The target is methylated-DNA--protein-cysteine methyltransferase, a repair protein that transfers alkyl groups from damaged DNA to one of its own cysteines. The site lies along an exposed helix and the loop after it, flanked by a strand and loop near the amino terminus and by the final helix. The binder is a helical protein of 64 residues. All structures and binding effects here are computed, and none is measured.

Target sequence: MIEYFDIDSPLGRIRLAAQNGELTGCYFEDQKYYPELTTLWRHNPDCTVLQEAARQLELYFAGQLQRFDLPLAPKGTAFQQEVWSALSDIESGRLSTYQQIANFLGRPRATRAVGAAVGRNPISVIIPCHRVIGGNGSLTGYAGGLNRKQALLELENALL

Starting binder: QRSPAEEYEARKARMEMLKEAFQQGLLKGLRKMSPKELRDLMDKYVEEGSIEGFIEAVKKYHRR

Predicted structure:
């Protein structure tokens, strides 16, 4: 059973999802790979981990929170989870390239696979896939759209 | 204390204020406030129903 509820944000509506007391999803409306509701999903506005995620997101959008402190359980392959864990180490205000992530994982030839895993991040904002850019400095892509990627990076003071 | 529905509405109001500050380019002003100052300011203008008042206050911090 996946518990969820929605919040508004400066960048559009966000759906938060959790299972077994751990955050499994954070999705912008209209993003790529938006999950369809199934009978496994239950709307629960009382879900405590989701209420805490909503509170931290509010502080984040106010420029008052630099590091999320939430129990995360993103679902994916072992490789995807390695990539997403590495993304979580990129601090607010800093950037990494896809090649740097591949190098960090000890897989320097896997840059395309890293890019695919970054784009499949199920917990937008909180797992900071928006902090990964192309080697030439281009934003390249973002499941939530490049306008949102730019806005998140501006919020974090990561763009000069 | 506050029900989930009441918390949703209060957060919605605060997020609309933050959205307006984003749209006006006032992120520097938001960052210059302490968490307590910002929380107190948002609570005041949510209660008054005045996004315009909030924005004018943020502009003062932004210009510092």
């Amino acid at each position: 059973m996946i518990e969820y509820f929605d919040i508004d944000s400066p960048l559009g509506r966000i759906r938060l999802a959790a299972q077994n007391g751990e955050l499994t999803g954070c999705y912008f409306e209209d993003q790529k790979y938006y999950p369809e509701l199934t009978t496994l999903w239950r709307h629960n506005p009382d879900c405590t981990v989701l209420q805490e995620a909503a509170r931290q997101l509010e502080l984040y959008f106010a420029g008052q929170l630099q590091r999320f402190d939430l129990p995360l359980a993103p679902k994916g392959t072992a490789f995807q989870q390695e990539v997403w864990s590495a993304l979580s180490d990129i601090e607010s205000g800093r950037l990494s390239t896809y090649q740097q992530i591949a190098n960090f994982l000890g897989r320097p030839r896997a840059t395309r696979a890293v890019g695919a895993a970054v784009g499949r991040n199920p917990i937008s904002v909180i797992i900071p896939c928006h902090r990964v850019i192309g080697g030439n400095g281009s934003l390249t892509g973002y499941a939530g759209g490049l306008n949102r990627k730019q806005a998140l990076l501006e919020l974090e003071n990561a763009l000069l | 204390q506050r029900s989930p529905a009441e918390e949703y509405e209060a957060r919605k109001a605060r997020m609309e204020m933050l959205k307006e500050a984003f749209q006006q380019g006032l992120l520097k002003g938001l960052r210059k406030m302490s968490p307590k100052e910002l929380r107190d300011l948002m609570d005041k203008y949510v209660e008054e129903g005045s996004i315009e008042g909030f924005i004018e206050a943020v502009k003062k911090y932004h210009r510092r």

Each round alters the working design, the best binder so far. Swapped residues always belong to the binder, and the residues they touch to the target.

The first round swaps Arg14 to Thr in the first helix, where arginine forms a salt bridge with the target's Glu58. Of the two sequences, the better predicted binder is by far the starting one. Threonine hydrogen-bonds to Glu58, and the binder's Arg39 takes up a salt bridge there, but apparently neither replaces a positive charge at position 14. Contacts with the target's Pro45 and Leu155 also lapse.

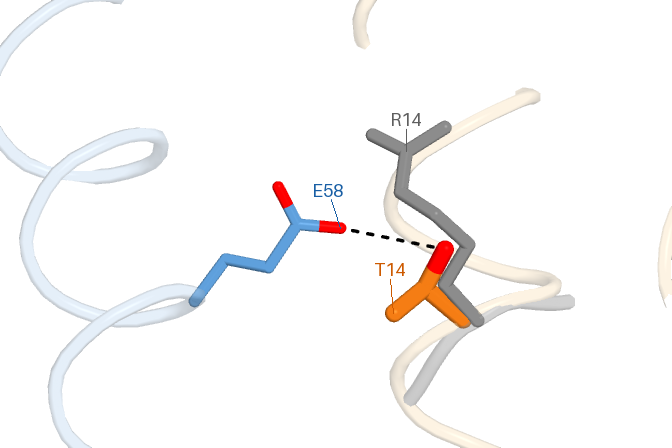
Arg14 to Thr beside Glu58, with the old side chain gray, the new one orange and the target blue. These views use one predicted model apiece and draw its polar contacts as dashes; the text follows the consensus of the predictions, so the two can differ.

Round two swaps Arg14 to Gln, along with Ser34 to Phe at a loop position that grazes Gln64. The variant looks like a much worse binder in the prediction. No reliable placement emerges, so there are no contacts to interpret, though the lost charge is again a plausible contributor.

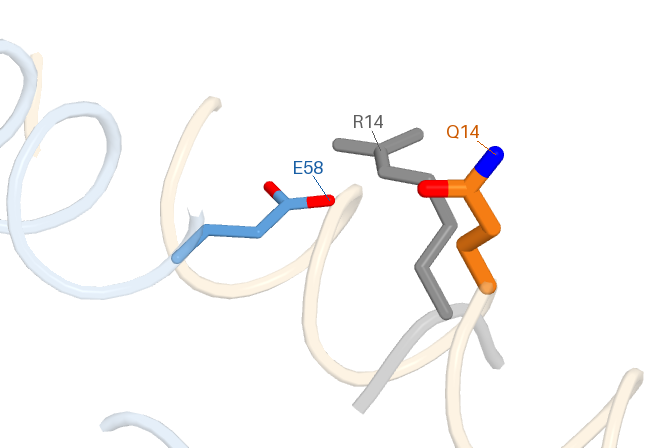
Arg14 to Gln near the target's Glu58, with the variant laid onto the earlier pose.

Round three swaps Phe22 to Asn in the first helix and Leu38 to Met in the third. The phenylalanine rests against Pro10, Phe61 and Leu155, and the leucine against Gln64. With these swaps in place, modelled engagement is far poorer. Asparagine keeps only Pro10, while methionine just brushes Ala62 and Gln64. A polar amide may suit the oily patch badly, but either swap could be responsible.

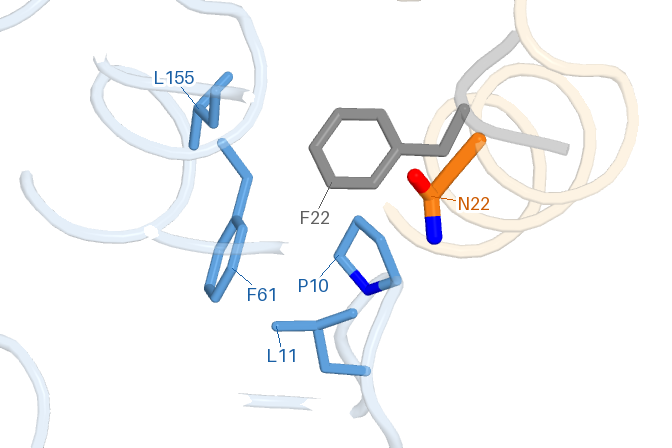
Phe22 to Asn among the target's Pro10, Leu11, Phe61 and Leu155.

Round four swaps Pro4 to Leu and Glu7 to Leu, early in the first helix. The proline touches Pro45, and the glutamate sits near the like charge of Glu58. This sequence is predicted to bind more loosely. Leu4 meets Asp46, and Leu7 finds no lasting partner. Removing a repulsion would ordinarily help, so the contacts leave this result unexplained.

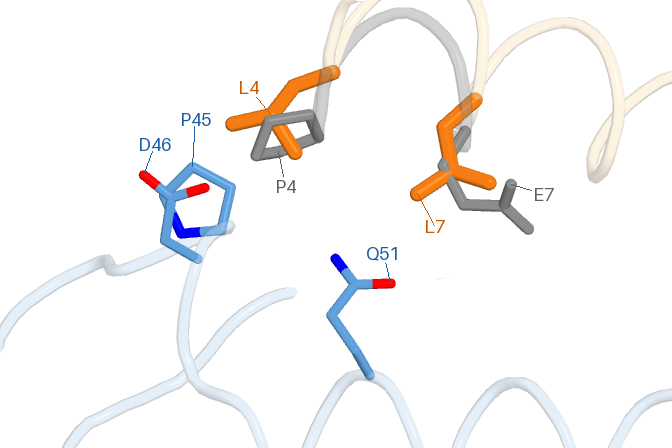
Pro4 to Leu and Glu7 to Leu, with the target's Pro45, Asp46 and Gln51.

Round five swaps Pro35 to Glu in the third helix, where proline leans on Gln64. Between the variant and the working design, neither is the clearly better predicted binder. Glutamate lies against Leu59 and makes a backbone hydrogen bond with Gln64, gains perhaps offset as the binder's Pro4 leaves Pro45.

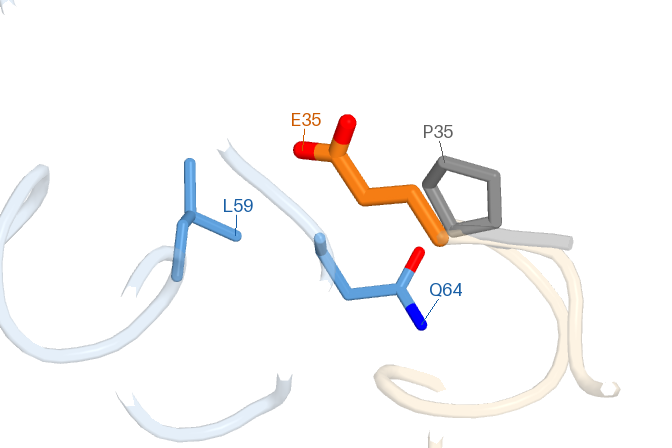
Pro35 to Glu beside the target's Leu59 and Gln64.

Round six swaps Arg39 to Tyr, one turn further along, where arginine has no stable contact. Computationally, the variant looks about as good as the working design. Tyrosine hydrogen-bonds to Glu58 and covers both it and Leu59. Small shifts elsewhere, including the binder's Leu18 parting from Phe61, may cancel the benefit.

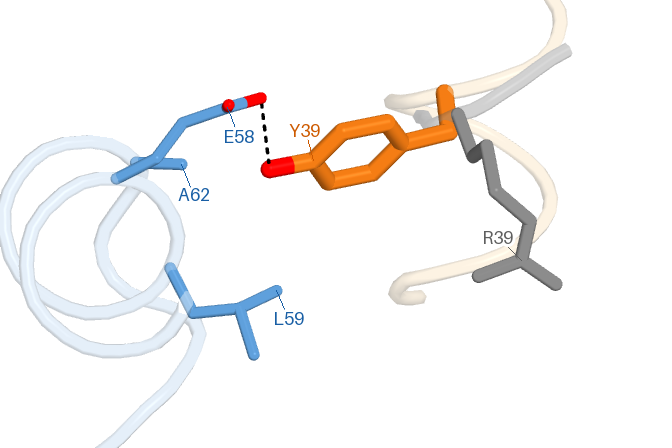
Arg39 to Tyr with the target's Glu58, Leu59 and Ala62.

Round seven combines Pro35 to Glu with Arg39 to Tyr, replacing the proline on Gln64 and the unengaged arginine together. With both in place, the target is engaged better in the model, and this becomes the working design. Glu35 touches Leu59 and Gln64 and makes the backbone hydrogen bond, while Tyr39 holds Glu58 and Leu59 as before. Two individually negligible gains around Leu59 seem to add up.

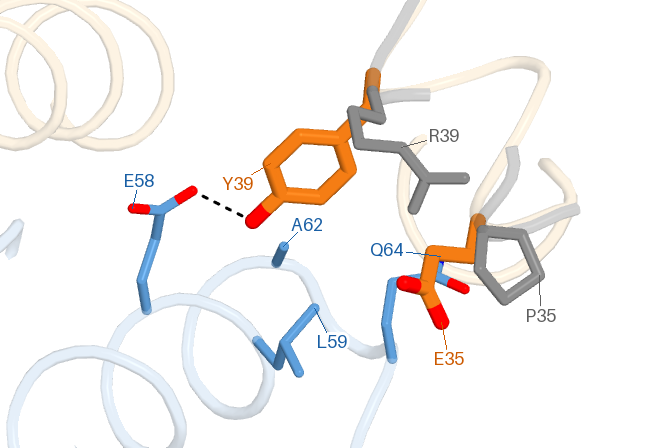
Pro35 to Glu and Arg39 to Tyr, with the target's Glu58, Leu59, Ala62 and Gln64.

Round eight swaps Leu30 to Phe in the second helix and Glu35 to Trp. Both old residues make backbone hydrogen bonds with Gln64, and the glutamate also touches Leu59. The sequence is expected to bind far more loosely. Phe30 reaches Ala62, and Trp35 spreads over Glu58, Leu59 and Gln64. However, the binder's Phe22 loses Phe61 and Leu155, and its Leu38 loses Gln64, suggesting that the added bulk displaces other parts of the interface.

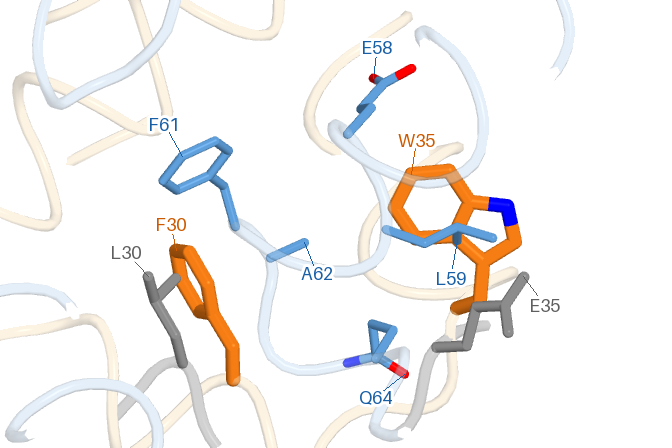
Glu35 to Trp and Leu30 to Phe, with the target's Glu58, Leu59, Phe61, Ala62 and Gln64.

Round nine swaps Arg31 to Ser and Tyr39 to Asn. From the second helix, arginine hydrogen-bonds to the backbone of Glu154 and Leu155 and touches Asn157; tyrosine holds Glu58 and Leu59. Of the two designs, the working one is much the better predicted binder. Neither new residue keeps a steady contact, probably because both are too short.

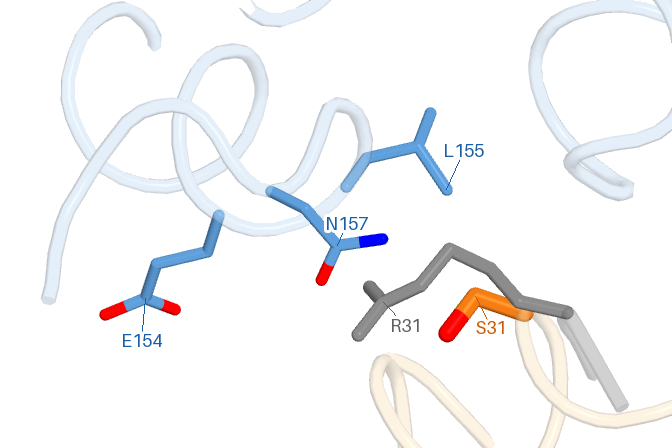
Arg31 to Ser near the target's Glu154, Leu155 and Asn157.

Round ten swaps Pro4 to Tyr and Leu18 to Tyr, first-helix positions that now touch Asp46 and Ala62 respectively. The variant looks like a far worse binder by computation. It has no dependable docking arrangement. Tyrosine may be too large for the space by Ala62, though the two swaps cannot be separated.

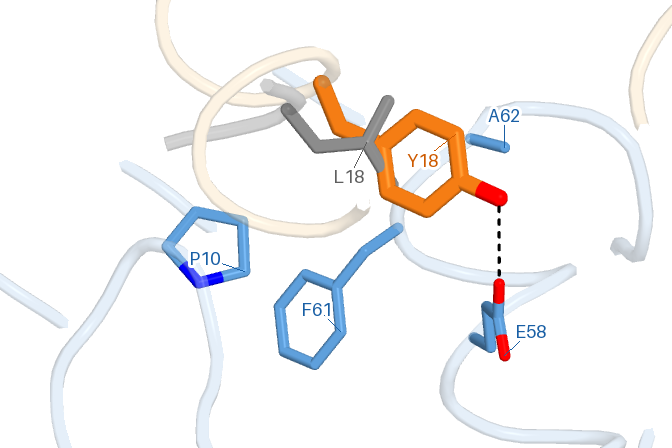
Leu18 to Tyr with the target's Pro10, Glu58, Phe61 and Ala62.

Round eleven swaps Leu18 to Ile and Arg31 to Asp, altering the contact with Ala62 and the residue bonded to the Glu154 and Leu155 backbone. With these in place, predicted engagement is worse. Isoleucine touches both Phe61 and Ala62, but aspartate only skims Ala62, Gly63, Gln64 and Asn157. A carboxylate cannot donate hydrogen bonds to backbone carbonyls, which makes it the likelier cause.

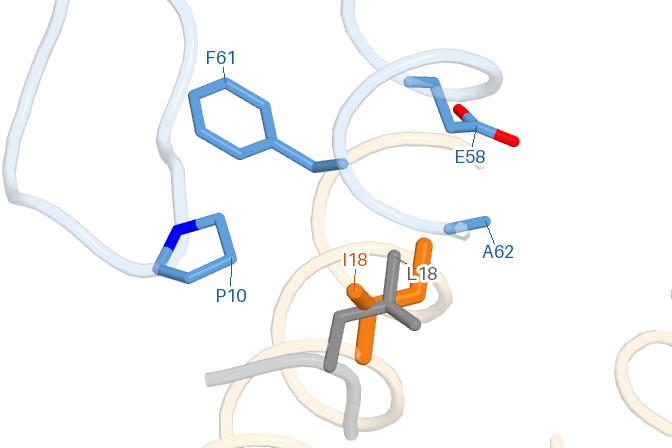
Leu18 to Ile with the target's Pro10, Glu58, Phe61 and Ala62.

Round twelve swaps Tyr39 to His, changing only the ring that lies on Glu58 and Leu59. The sequence is predicted to bind less tightly. Histidine makes no persistent contact, which suggests that tyrosine's reach and hydroxyl matter in this design.

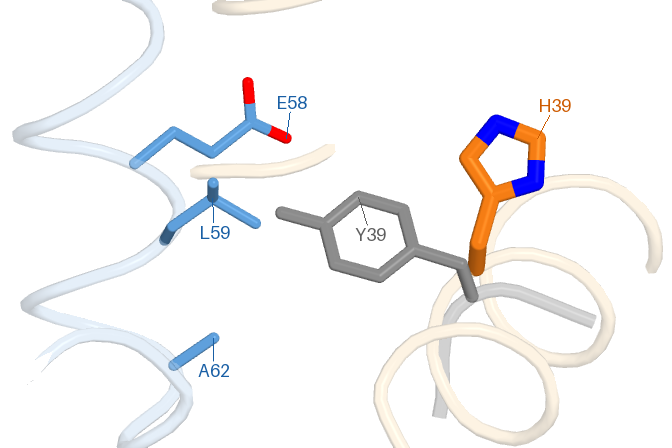
Tyr39 to His beside the target's Glu58, Leu59 and Ala62.

Round thirteen swaps Arg11 to Phe in the first helix, where arginine touches Ala54 and forms a salt bridge with Glu58. Of the two, the better predicted binder is the variant, which becomes the working design. The ring settles against Ile7, Ala54 and Glu58. With the binder's Arg14 already pairing with that glutamate, covering nonpolar surface is probably worth more than a second salt bridge.

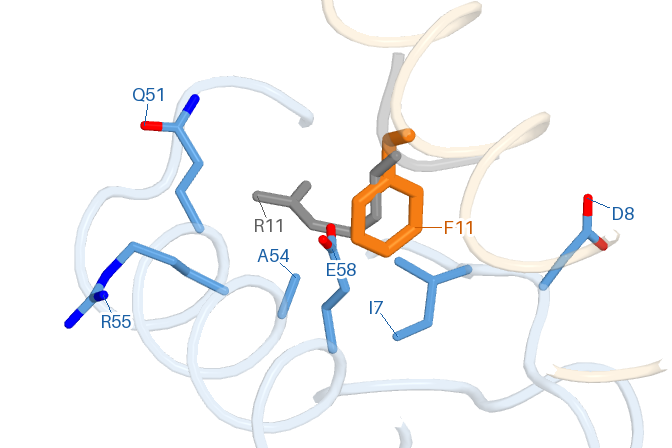
Arg11 to Phe among the target's Ile7, Asp8, Gln51, Ala54, Arg55 and Glu58.

Round fourteen swaps Leu27 to Glu and Leu38 to Ala. The former leucine, in the second helix, lies against Glu154 and Leu155, and the latter against Ala62 and Gln64. In the model, the variant looks like a much poorer binder. Its position on the target is uncertain, but placing an acid near Glu154 and trimming a nonpolar contact could each be costly.

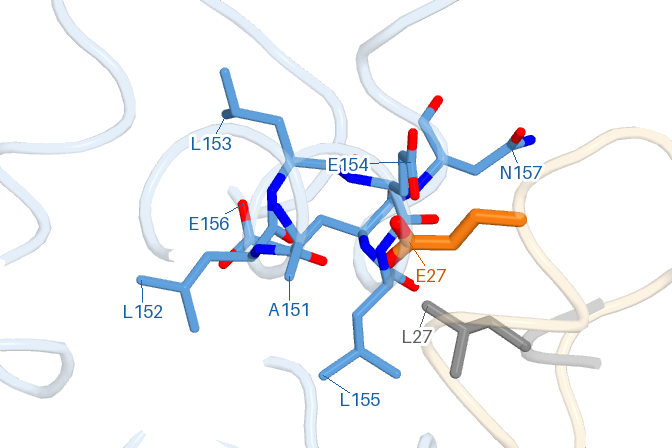
Leu27 to Glu, laid onto the earlier pose, beside the target's Ala151 through Asn157.

Round fifteen swaps Arg31 to Gln and Tyr39 to Gln, the hydrogen-bond partners of the Glu154 and Leu155 backbone and of Glu58 respectively. With both amides in place, computed engagement is far weaker. Gln31 retains only the bond to Leu155, and Gln39 holds nothing steadily. Glutamine seems to supply neither arginine's multiple donors nor tyrosine's broad face.

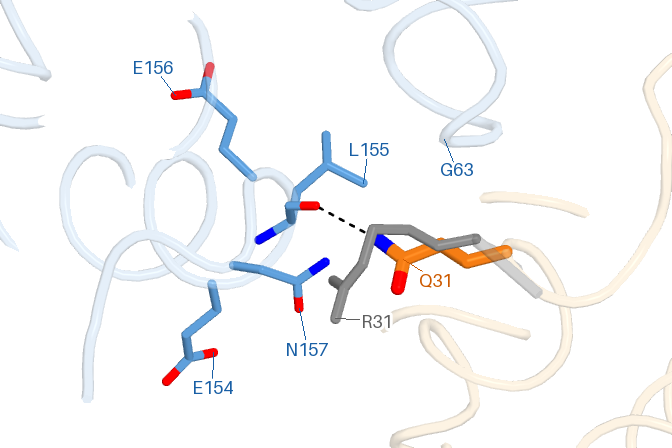
Arg31 to Gln with the target's Gly63 and Glu154 through Asn157.

Round sixteen swaps Met15 to Ser and Phe22 to Leu in the first helix. Methionine touches Asp8, Ser9 and Glu58, and phenylalanine touches Pro10, Leu11, Phe61 and Leu155. The sequence is predicted to bind more tightly, and both swaps enter the working design. Ser15 stays against Asp8 and hydrogen-bonds to the Ser9 backbone, while Leu22 keeps only Pro10. The binder's Glu35 gains a salt bridge with Arg55, although other contacts with Phe61 and Glu154 disappear. The new polar pairings may outweigh the lost packing, but neither swap can be credited alone.

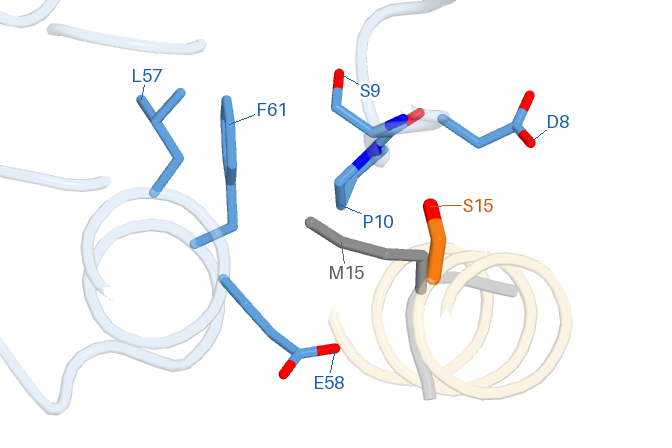
Met15 to Ser among the target's Asp8, Ser9, Pro10, Leu57, Glu58 and Phe61.

Round seventeen swaps Leu30 to Met, where leucine touches Ala62 and makes a backbone hydrogen bond with Gln64. Of the pair, the working design is the better predicted binder. Methionine preserves both interactions, so the contacts do not explain the decline; its greater flexibility is one possibility.

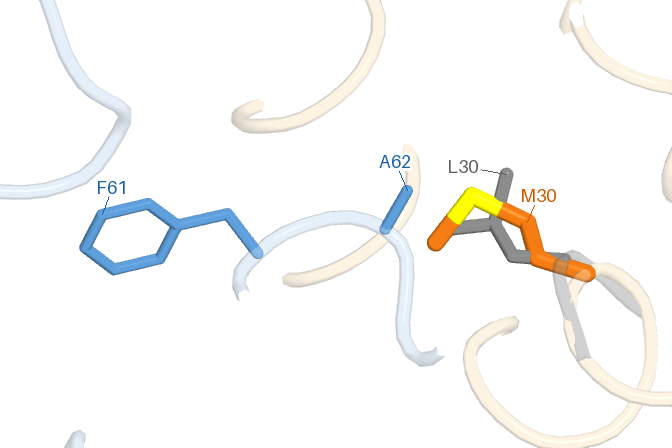
Leu30 to Met beside the target's Phe61 and Ala62.

Round eighteen swaps Arg14 to Asn and Glu35 to Thr, replacing the salt-bridge partners of Glu58 and Arg55 respectively. The variant looks like a far worse binder in the prediction. Asn14 hydrogen-bonds to Glu58, and Thr35 bonds to Gln64 while leaving Leu59. Neutral hydrogen bonds appear to be poor substitutes for the two charge pairs.

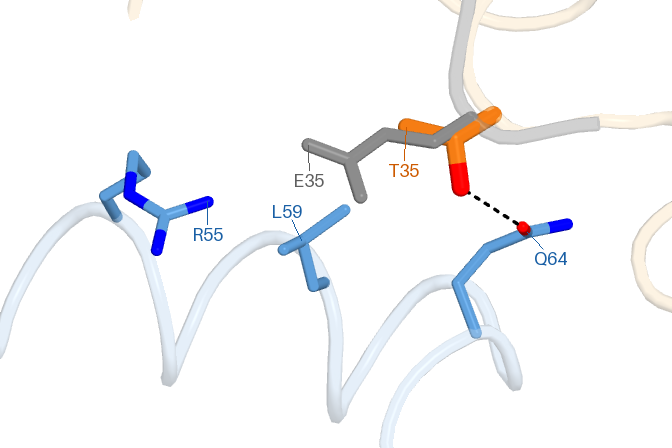
Glu35 to Thr with the target's Arg55, Leu59 and Gln64.

The best design is that of round sixteen, predicted to bind far better than the start. It carries Arg11 to Phe, Met15 to Ser, Phe22 to Leu, Pro35 to Glu and Arg39 to Tyr.

Final binder: QRSPAEEYEAFKARSEMLKEALQQGLLKGLRKMSEKELYDLMDKYVEEGSIEGFIEAVKKYHRR

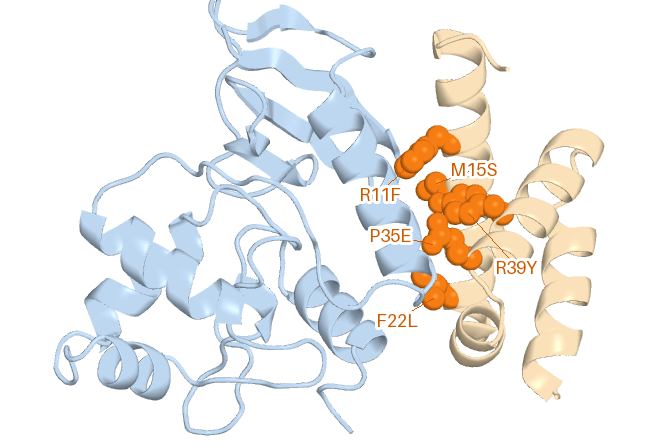
The final complex, with the target pale blue, the binder pale orange and the side chains that differ from the start as orange spheres.

The predictions favor a binder that surrounds the target's Glu58 with three kinds of side chain: a positive arginine at 14, a phenylalanine at 11 that also covers Ile7 and Ala54, and a tyrosine at 39 that extends over Leu59. The tyrosine helps in company with glutamate at 35, which can pair with the target's Arg55. Along the target's Asp8 to Pro10, they favor a small hydrogen-bonding serine at 15 together with leucine at 22. Arginine at 31 reaches the backbone of the target's Leu155, and leucines at 18, 27, 30 and 38 supply moderate nonpolar bulk against its Ala62, Gln64 and Leu155.

The predictions disfavor neutral residues at 14, smaller polar replacements for Tyr39 and methionine at 30. On the less certain evidence of paired swaps, they also argue against shortening Arg31, placing acids at 27 or 31, putting a polar amide at 22, and crowding large rings into 18, 30 or 35.